How does a small protein hold on to a surface that is greasy in one spot and charged in the next? The target here is a Piwi domain-containing protein from Mesangiospermae, the large group that holds most flowering plants; Piwi domains are best known from the Argonaute proteins of RNA silencing. The site joins helices to loops. Oily side chains lie among glutamines, and acidic and basic groups sit close by. A binder must cover the oily parts, satisfy the polar ones, and fit the shape of both.

The binder is a nanobody, a single antibody domain that reaches its target mainly through three loops, CDR1, CDR2 and CDR3. Structures and outcomes alike are computed: models generated each interface, and the predicted binding was scored from those models, with nothing measured. Both chains are numbered sequentially from their first residue, so the nanobody's numbers follow no antibody scheme.

Target sequence: MLQMEKKPAIPLMSRVPIPTMILGMDVSHGSPGRDLPSVAAVVSSLGWPLISRYRASVCTQSPRLEMIDSLFKPEGDDDRGLIRELIEGFGNSCRKLPQQIIIFRDGVSEGQFTQVLNIELQQIIEACKFLQCN

Starting nanobody: DVQLVESGGGLVQPGGSLRLSCAASGDTSGIAIMGWYRQAPGKQRELVATIIGSYVTNYADSVKGRFTISRDNAKNTVYLQMNSLRPEDTAVYYCNAQSYYYGRPPAEYWGQGTLVTVSS

Predicted structure:
Amino acid sequence: MLQMEKKPAIPLMSRVPIPTMILGMDVSHGSPGRDLPSVAAVVSSLGWPLISRYRASVCTQSPRLEMIDSLFKPEGDDDRGLIRELIEGFGNSCRKLPQQIIIFRDGVSEGQFTQVLNIELQQIIEACKFLQCN
Amino acid sequence: DVQLVESGGGLVQPGGSLRLSCAASGDTSGIAIMGWYRQAPGKQRELVATIIGSYVTNYADSVKGRFTISRDNAKNTVYLQMNSLRPEDTAVYYCNAQSYYYGRPPAEYWGQGTLVTVSS
Repeated sequence: MLQMEKKPAIPLMSRVPIPTMILGMDVSHGSPGRDLPSVAAVVSSLGWPLISRYRASVCTQSPRLEMIDSLFKPEGDDDRGLIRELIEGFGNSCRKLPQQIIIFRDGVSEGQFTQVLNIELQQIIEACKFLQCN
Repeated sequence: DVQLVESGGGLVQPGGSLRLSCAASGDTSGIAIMGWYRQAPGKQRELVATIIGSYVTNYADSVKGRFTISRDNAKNTVYLQMNSLRPEDTAVYYCNAQSYYYGRPPAEYWGQGTLVTVSS
């Protein structure tokens, strides 16, 4: 398990009454003309209202695919997607599951942004539902 | 470009089952969503089911609990298992794929359709 240390710069979040997880997501692609897998990376805050620790999840995906397609990967009662451990990490740290999620998605062109975000959001929603039922 | 070929349509009695297949070929690496739509005579094309990657599914209310969408691990073939078929499920069923390739505009692809008739 990789741990990341970042200084969150959202002081106003300490005044919000709702447990909120900060989520950053990006896809890294290889050089044009190379058939190398792309890498999806997701980083989340673990605490609330003090945002001092972060956790990252990473996986490979089809070359040049911009949409992250592995955020939710159910297998029986388990979920091997990128989001589950991050939500659980937040829940363990805060003793509450996040009630709001703020998403920063990097690297998506303006023309693709809404469509990519909606697709990735659907996966995150399903991961949250799955975790609540299990 | 991506080509989509549907198969598995046919005539079936009410209460019966069919399994539709859609094979994708061509430049498939950017495909993020596959799905099924249907169009009955005189009606607009409507969503039946979608799958994001291989795991996140969405269904029209009219087919929930009766239809199941799935996709193989290679992401080149999507299936629609249709159970407890009703006459109102009669339609041409179209495969759809949506591509989100880095550095290109989003693209949407359609198959030519496969006819499903549910009749006594």

What does the starting model look like? In CDR1, the binder's A32 and I33 rest on the target's M67 and I119. In CDR2, I52 spans M67, I119, Q122 and Q123, while Y55 covers K73 and P74, and V56 meets F72 and Q123. In CDR3, Y100 lies over Q115, V116 and I119, and its backbone hydrogen-bonds to the backbone of E66. Each step below changes the best design so far, and a substitution is kept only if the result ranks higher.

Begin in CDR3. What happens if a tyrosine gives up its ring for an amide, Y101Q? The new design is predicted to bind better, and Q101 is carried forward. Y101 packs on the target's R64, and Q101 does not, though the backbone hydrogen bond from this position to Q112 remains. Elsewhere, the binder's D27 forms a salt bridge with R64, and S29 reaches the backbone of P63. Perhaps, with the ring gone, R64 is freer to pair with an opposite charge.

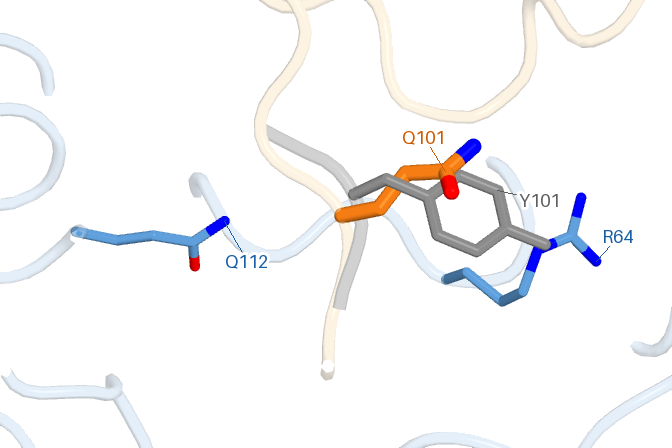
Close-up of Y101Q, with the old side chain in gray, the new one in orange, and the target's R64 and Q112 in blue. In every panel, a dashed line is a polar contact in that particular model; only those that persist from model to model count as bonds in the text.

Next door is Y100, at the center of the CDR3 contact. Can a flexible, oily side chain do the work of an aromatic one, Y100M? The calculation disfavors it, and Y100 stays. The backbone bond to E66 survives the substitution, as does packing on Q115, V116 and I119. M100 adds M67 but loses Q112, and S29 no longer packs on P63. A likely reason is that tyrosine, both aromatic and polar, suits this mixture of oily residues and glutamines better than a purely oily chain.

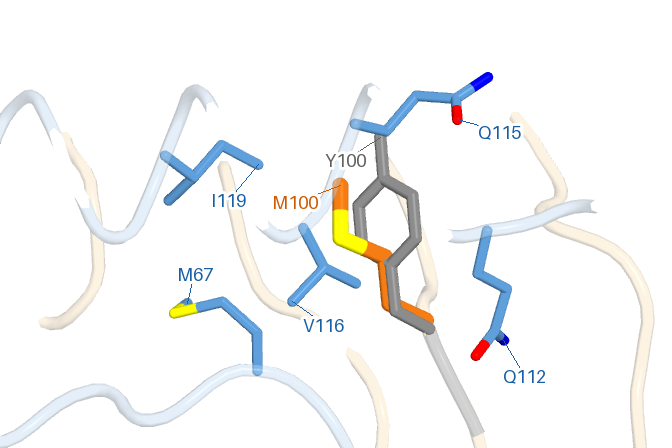
Close-up of Y100M beside the target's M67, Q112, Q115, V116 and I119.

Now move to CDR2, where G53 has no side chain at all. What does a large aromatic ring do there, G53Y? Predicted affinity decreases sharply, and the glycine is kept. G53 makes only slight contact with the target's D69. With Y53 the model settles on no trustworthy arrangement, so there are no new contacts to interpret. The ring's bulk may simply be hard to accommodate here.

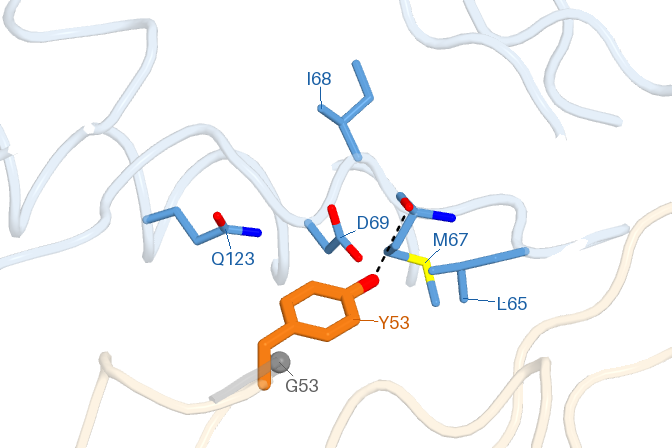
Close-up of G53Y near the target's L65, M67, I68, D69 and Q123.

What if three positions change together: S54G in CDR2, with Q101Y and R104D in CDR3? The first removes a small polar side chain, the second restores the starting tyrosine, and the third reverses a charge. The trio ranks lower than the best design so far and is dropped. Position 54 has no steady contact before or after. Y101 packs on R64 again, and D104 forms a salt bridge with that same arginine while keeping its backbone bond to Q112. But D27 loses its salt bridge to R64, and S29 loses its contacts with P63. One charge pair seems to have been exchanged for another, and the result can't be assigned to any single substitution.

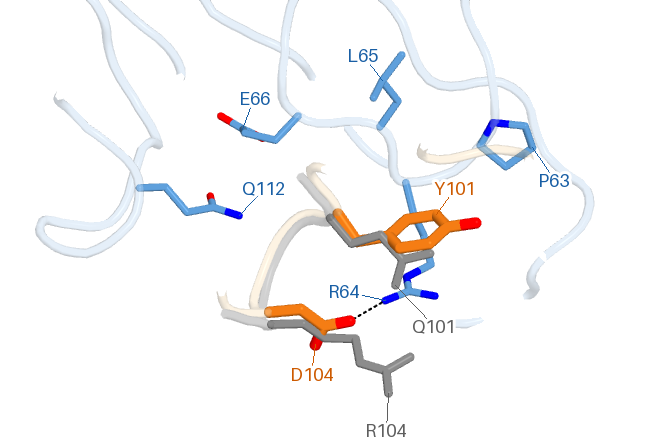
Close-up of Q101Y and R104D, with the target's P63, R64, L65, E66 and Q112.

At the far edge of CDR2, Y55 lies against K73 and P74. Would a polar chain without a ring serve as well, Y55Q? It is predicted to bind far worse, so Y55 remains. The tyrosine's packing is the contact at stake, and the model with Q55 gives no dependable placement to compare with it. The loss is consistent with a need for an aromatic surface against the proline and the long lysine chain.

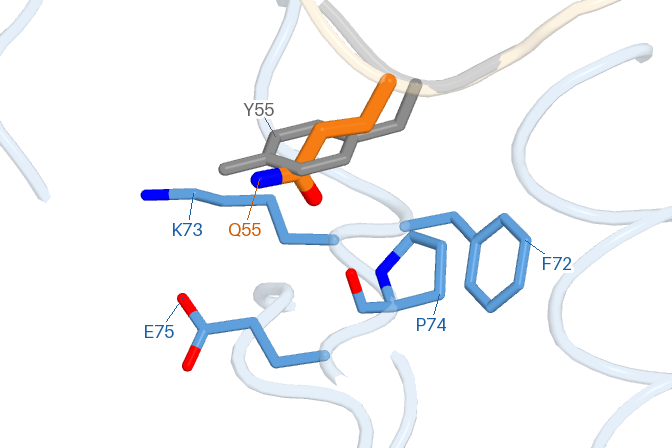
Close-up of Y55Q beside the target's F72, K73, P74 and E75.

Back in CDR1, A32 touches M67. Methionine often welcomes aromatic company, so does a phenylalanine improve the contact, A32F? The substitution ranks far lower, and the alanine stays. A32 packs on M67 with a single methyl group, whereas the position of F32 can't be modelled reliably. Size is the probable obstacle, since a ring needs much more room than a methyl group.

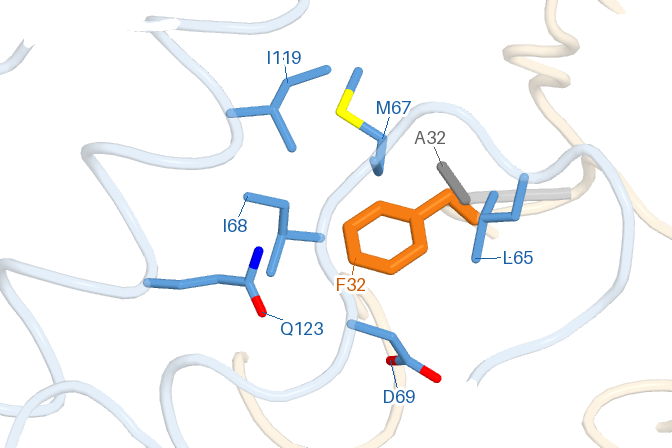
Close-up of A32F near the target's L65, M67, I68, D69, I119 and Q123.

Return to position 55 with a different idea. K73 is positively charged, so what does a negative charge opposite it achieve, Y55E? The calculation disfavors this strongly, and Y55 is retained. On paper a salt bridge is possible, but no confident interface emerges that would show one. What is certainly given up is the ring that covers K73 and P74, and the possible charge attraction doesn't appear to make up for it.

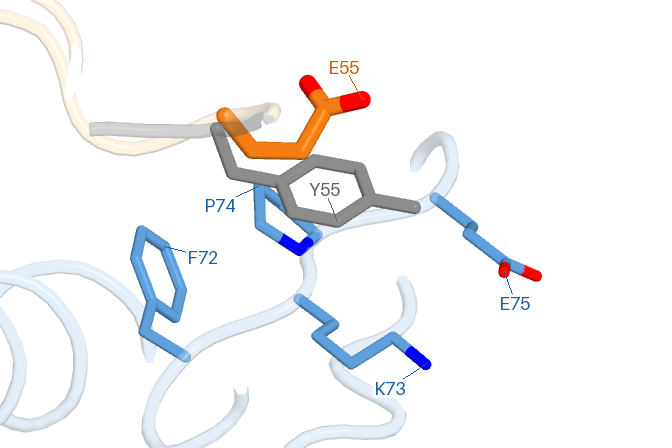
Close-up of Y55E beside the target's F72, K73, P74 and E75.

One residue along, V56 packs on F72, Q123 and E126. Can the largest aromatic side chain cover more of this surface, V56W? It does cover more, yet the design is predicted to bind worse, and V56 is kept. W56 holds all three contacts and adds Q122. Meanwhile I52 loses I119, Q122 and Q123 and picks up D69 instead. The bulky ring may be displacing its neighbor, so that a local gain is paid for nearby.

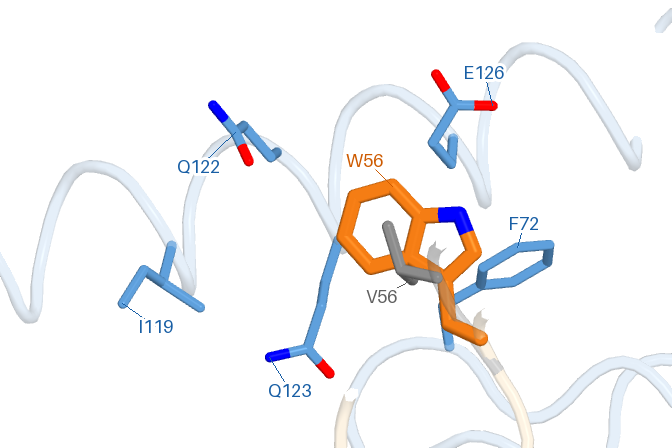
Close-up of V56W with the target's F72, I119, Q122, Q123 and E126.

I33, in CDR1, packs on the target's I119. What if the branched aliphatic chain becomes a flat ring, I33F? Predicted affinity decreases by a large margin, and I33 stays. Both side chains are oily, so polarity is not the issue. The F33 model offers no reliable contacts, which leaves size and shape as the likeliest explanation.

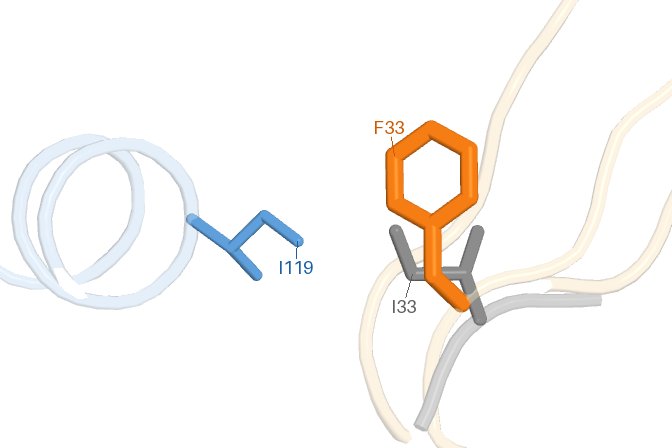
Close-up of I33F beside the target's I119.

S29 is a small polar residue at the edge of CDR1. Does it pay to put a ring there, S29F? This version ranks lower, and the serine is kept. S29 hydrogen-bonds through its side chain to the backbone of P63, bonds to R64, and packs on P63. F29 can't make those side-chain bonds; it packs on D35, P63 and R64 instead, with a backbone hydrogen bond to S62. Swapping polar bonds for oily contact beside charged residues may be a poor bargain.

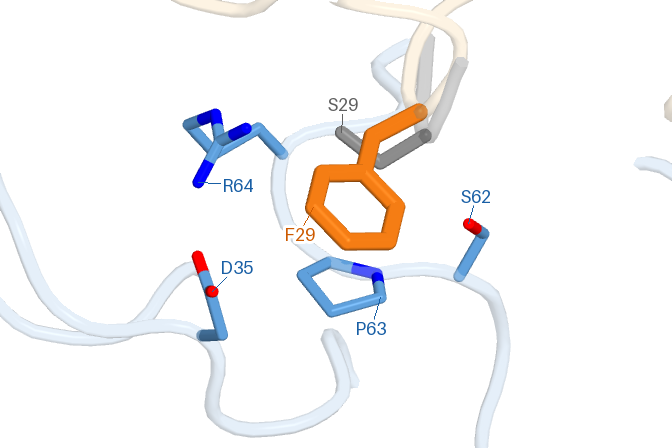
Close-up of S29F with the target's D35, S62, P63 and R64.

Then what of the other large ring at the same place, S29W? It ranks about level with the best design so far, which therefore stands unchanged. W29 shows the same listed contacts as phenylalanine did: packing on D35, P63 and R64, and a backbone bond to S62. The contacts don't explain why one ring costs something and the other doesn't. Tryptophan's extra size and its polar ring nitrogen might help, but that is only a guess.

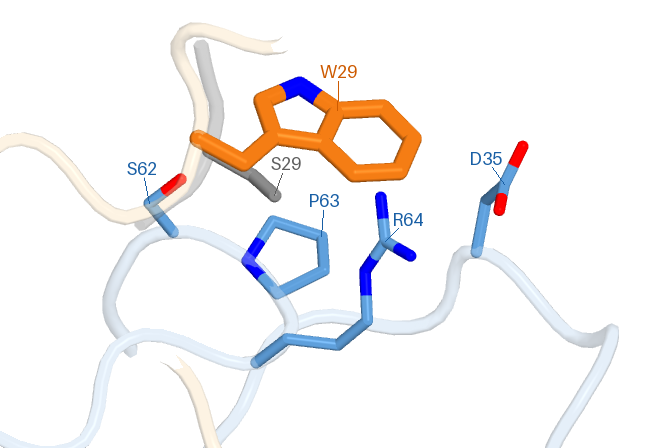
Close-up of S29W with the target's D35, S62, P63 and R64.

Consider another trio, spread over all three loops: I33M, Y55G and Y102W. How do they fare together? They are predicted to bind far worse, and none is kept. Before the change, I33 packs on I119, Y55 on K73 and P74, and Y102 on H29, with a backbone-to-backbone bond to R64. Afterwards, none of the three positions has a dependable placement. Losing the ring at 55 is a plausible contributor, given the earlier results there, but the shares of the other two can't be separated.

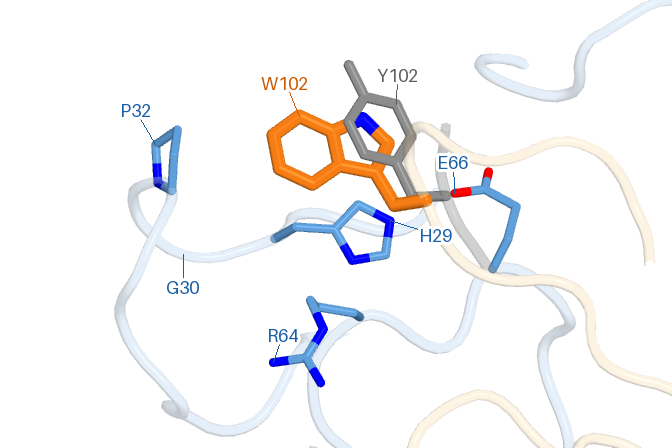
Close-up of Y102W near the target's H29, G30, P32, R64 and E66.

Return to G53. If a ring is one way to fill this spot, what about a smaller, branched oily chain, G53L? The calculation again disfavors the change heavily, and G53 remains. The glycine's light touch on D69 gives way to an interface the model can't define. Leucine brings both bulk and oiliness close to an acidic residue, and either could be at fault.

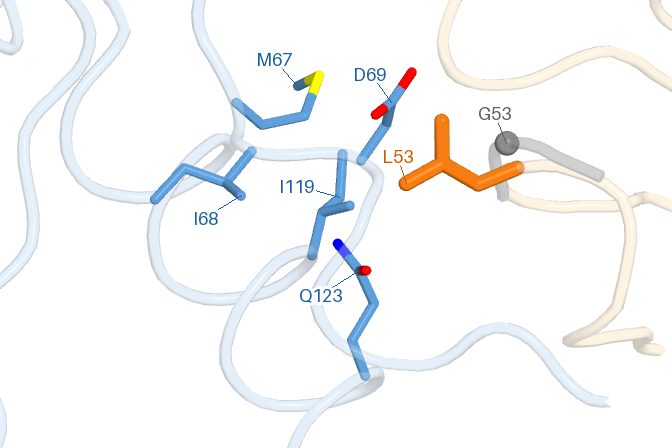
Close-up of G53L near the target's M67, I68, D69, I119 and Q123.

What follows from S29A, G53P and Y100T made at once? Predicted affinity decreases greatly, and all three are set aside. They put at risk the polar contacts of S29 with P63 and R64, the slight contact of G53 with D69, and the broad packing of Y100 on Q112, Q115, V116 and I119. No trustworthy pose replaces them. Threonine is much too small to cover what tyrosine covers, yet the blame can't be divided among the three.

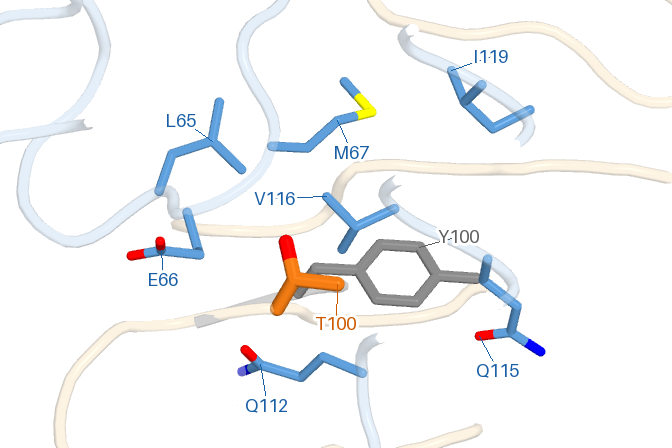
Close-up of Y100T near the target's L65, E66, M67, Q112, Q115, V116 and I119.

Suppose position 53 receives something small and polar instead, G53S. Does that change the picture? This design ranks higher than the best so far, and S53 is carried forward. Its side chain hydrogen-bonds to the backbone of D69 and packs on that residue, where glycine hardly reached it. The gain comes even though D27 loses its salt bridge with R64 and S29 its packing on P63. Serine is probably small enough to fit and polar enough to use the spot.

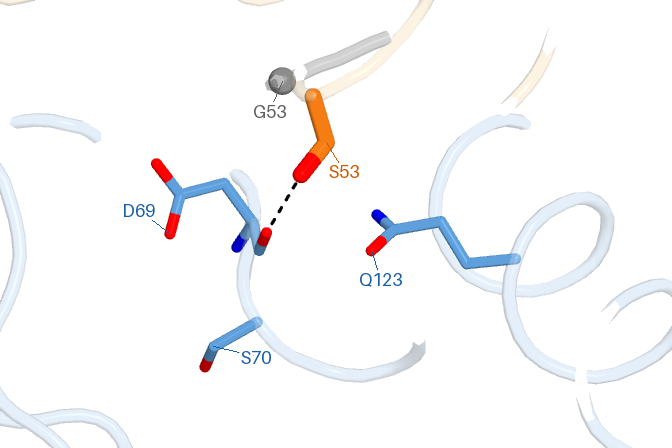
Close-up of G53S with the target's D69, S70 and Q123.

Now a gentler trio: I33V, Y55F and Y102S. Two trim a side chain slightly, and the third replaces a ring with a small polar group. What does the calculation say? It favors the combination, and all three substitutions are kept. V33 still packs on I119. F55 holds K73 and P74 and adds F72. S102 still packs on H29 and keeps the backbone bond to R64. The added aromatic contact at 55 is the only listed difference, but no design tests it alone, so the credit stays shared.

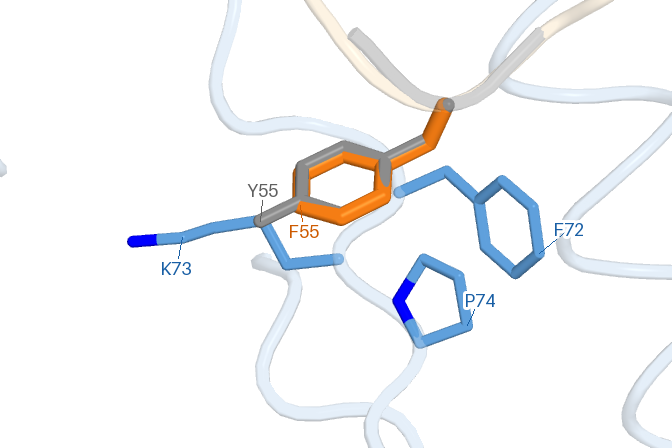
Close-up of Y55F with the target's F72, K73 and P74.

Y100 sits near E66, an acidic residue. Could a positive charge exploit that, Y100R? It is predicted to bind far worse, and the tyrosine stays. Y100 packs on Q112, Q115, V116 and I119, while R100 yields no convincing pose. Placing a charge against the oily V116 and I119 is a likely cost, whatever E66 might offer.

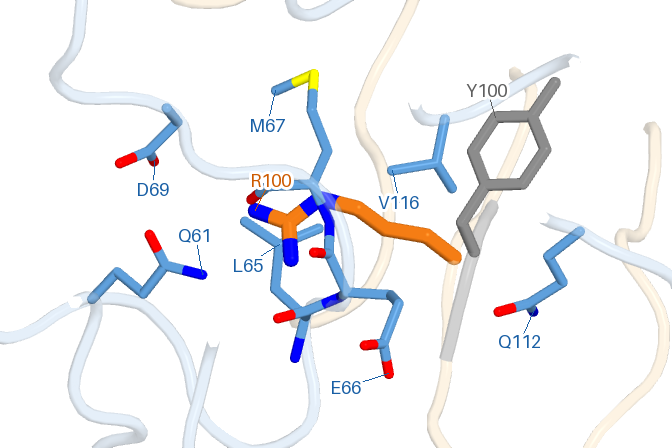
Close-up of Y100R, laid onto the earlier design's pose, near the target's Q61, L65, E66, M67, D69, Q112 and V116.

Last, P106 packs on G111 and Q112 near the end of CDR3. Can a polar ring replace the compact proline, P106H? The design ranks far lower, and P106 remains. The proline's contacts have no reliable counterpart in the H106 model. Histidine is larger and more polar, and either property may suit this spot badly, though the contacts don't settle which.

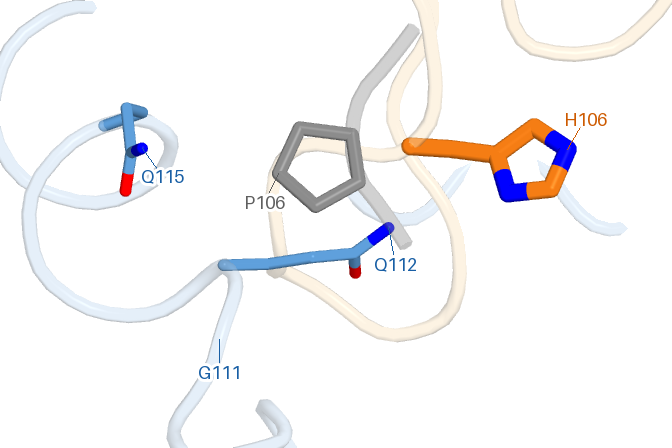
Close-up of P106H, laid onto the earlier design's pose, with the target's G111, Q112 and Q115.

So which design stands at the end? It is the one that carries Y101Q, G53S, I33V, Y55F and Y102S. It ranks far above the start, and its modelled interface is held with moderate confidence.

Final nanobody: DVQLVESGGGLVQPGGSLRLSCAASGDTSGIAVMGWYRQAPGKQRELVATIISSFVTNYADSVKGRFTISRDNAKNTVYLQMNSLRPEDTAVYYCNAQSYQSGRPPAEYWGQGTLVTVSS

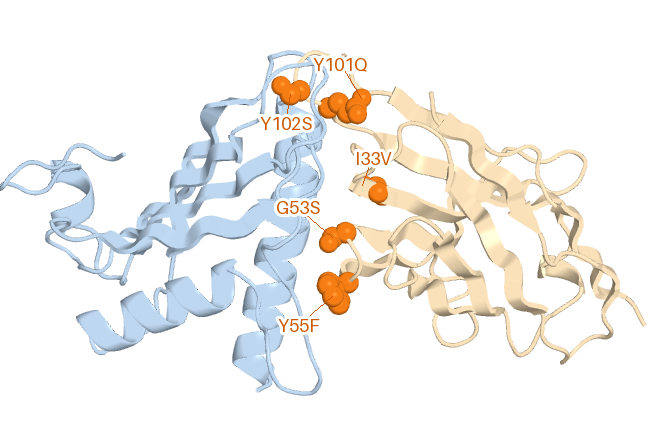
The whole final complex, with the target in pale blue, the binder in pale orange, and the side chains that differ from the start as orange spheres.

What, then, does this target want from a binder? The predictions favor an aromatic residue at 55, against F72, K73 and P74. Glutamine and glutamate both fare badly there, and phenylalanine appears in the best design, though it arrived with two other changes. They favor tyrosine at 100, over Q112, Q115, V116 and I119; methionine costs something and arginine a great deal.

Where the fit looks tight, they favor restraint. Position 53 wants a small polar serine that can reach D69, not tyrosine or leucine. Position 32 keeps its alanine against M67. Position 33 suits a modest aliphatic chain on I119, with valine accepted as part of a group and phenylalanine strongly disfavored. Valine at 56 is preferred to tryptophan, and proline at 106 to histidine.

Around R64 the lesson is looser. Glutamine at 101 is better than the original tyrosine, and serine at 102 is accepted within a successful group. The salt bridge from D27 appears and disappears without deciding the ranking. At 29, serine's bonds to P63 serve well, tryptophan does about equally well, and phenylalanine is worse. The bonds to E66, R64 and Q112 from positions 100, 102, 101 and 104 come from the binder's backbone, so they can outlast a change of side chain. What the predictions advise against is bulk in the close-fitting spots, and charge or polarity where a ring should lie.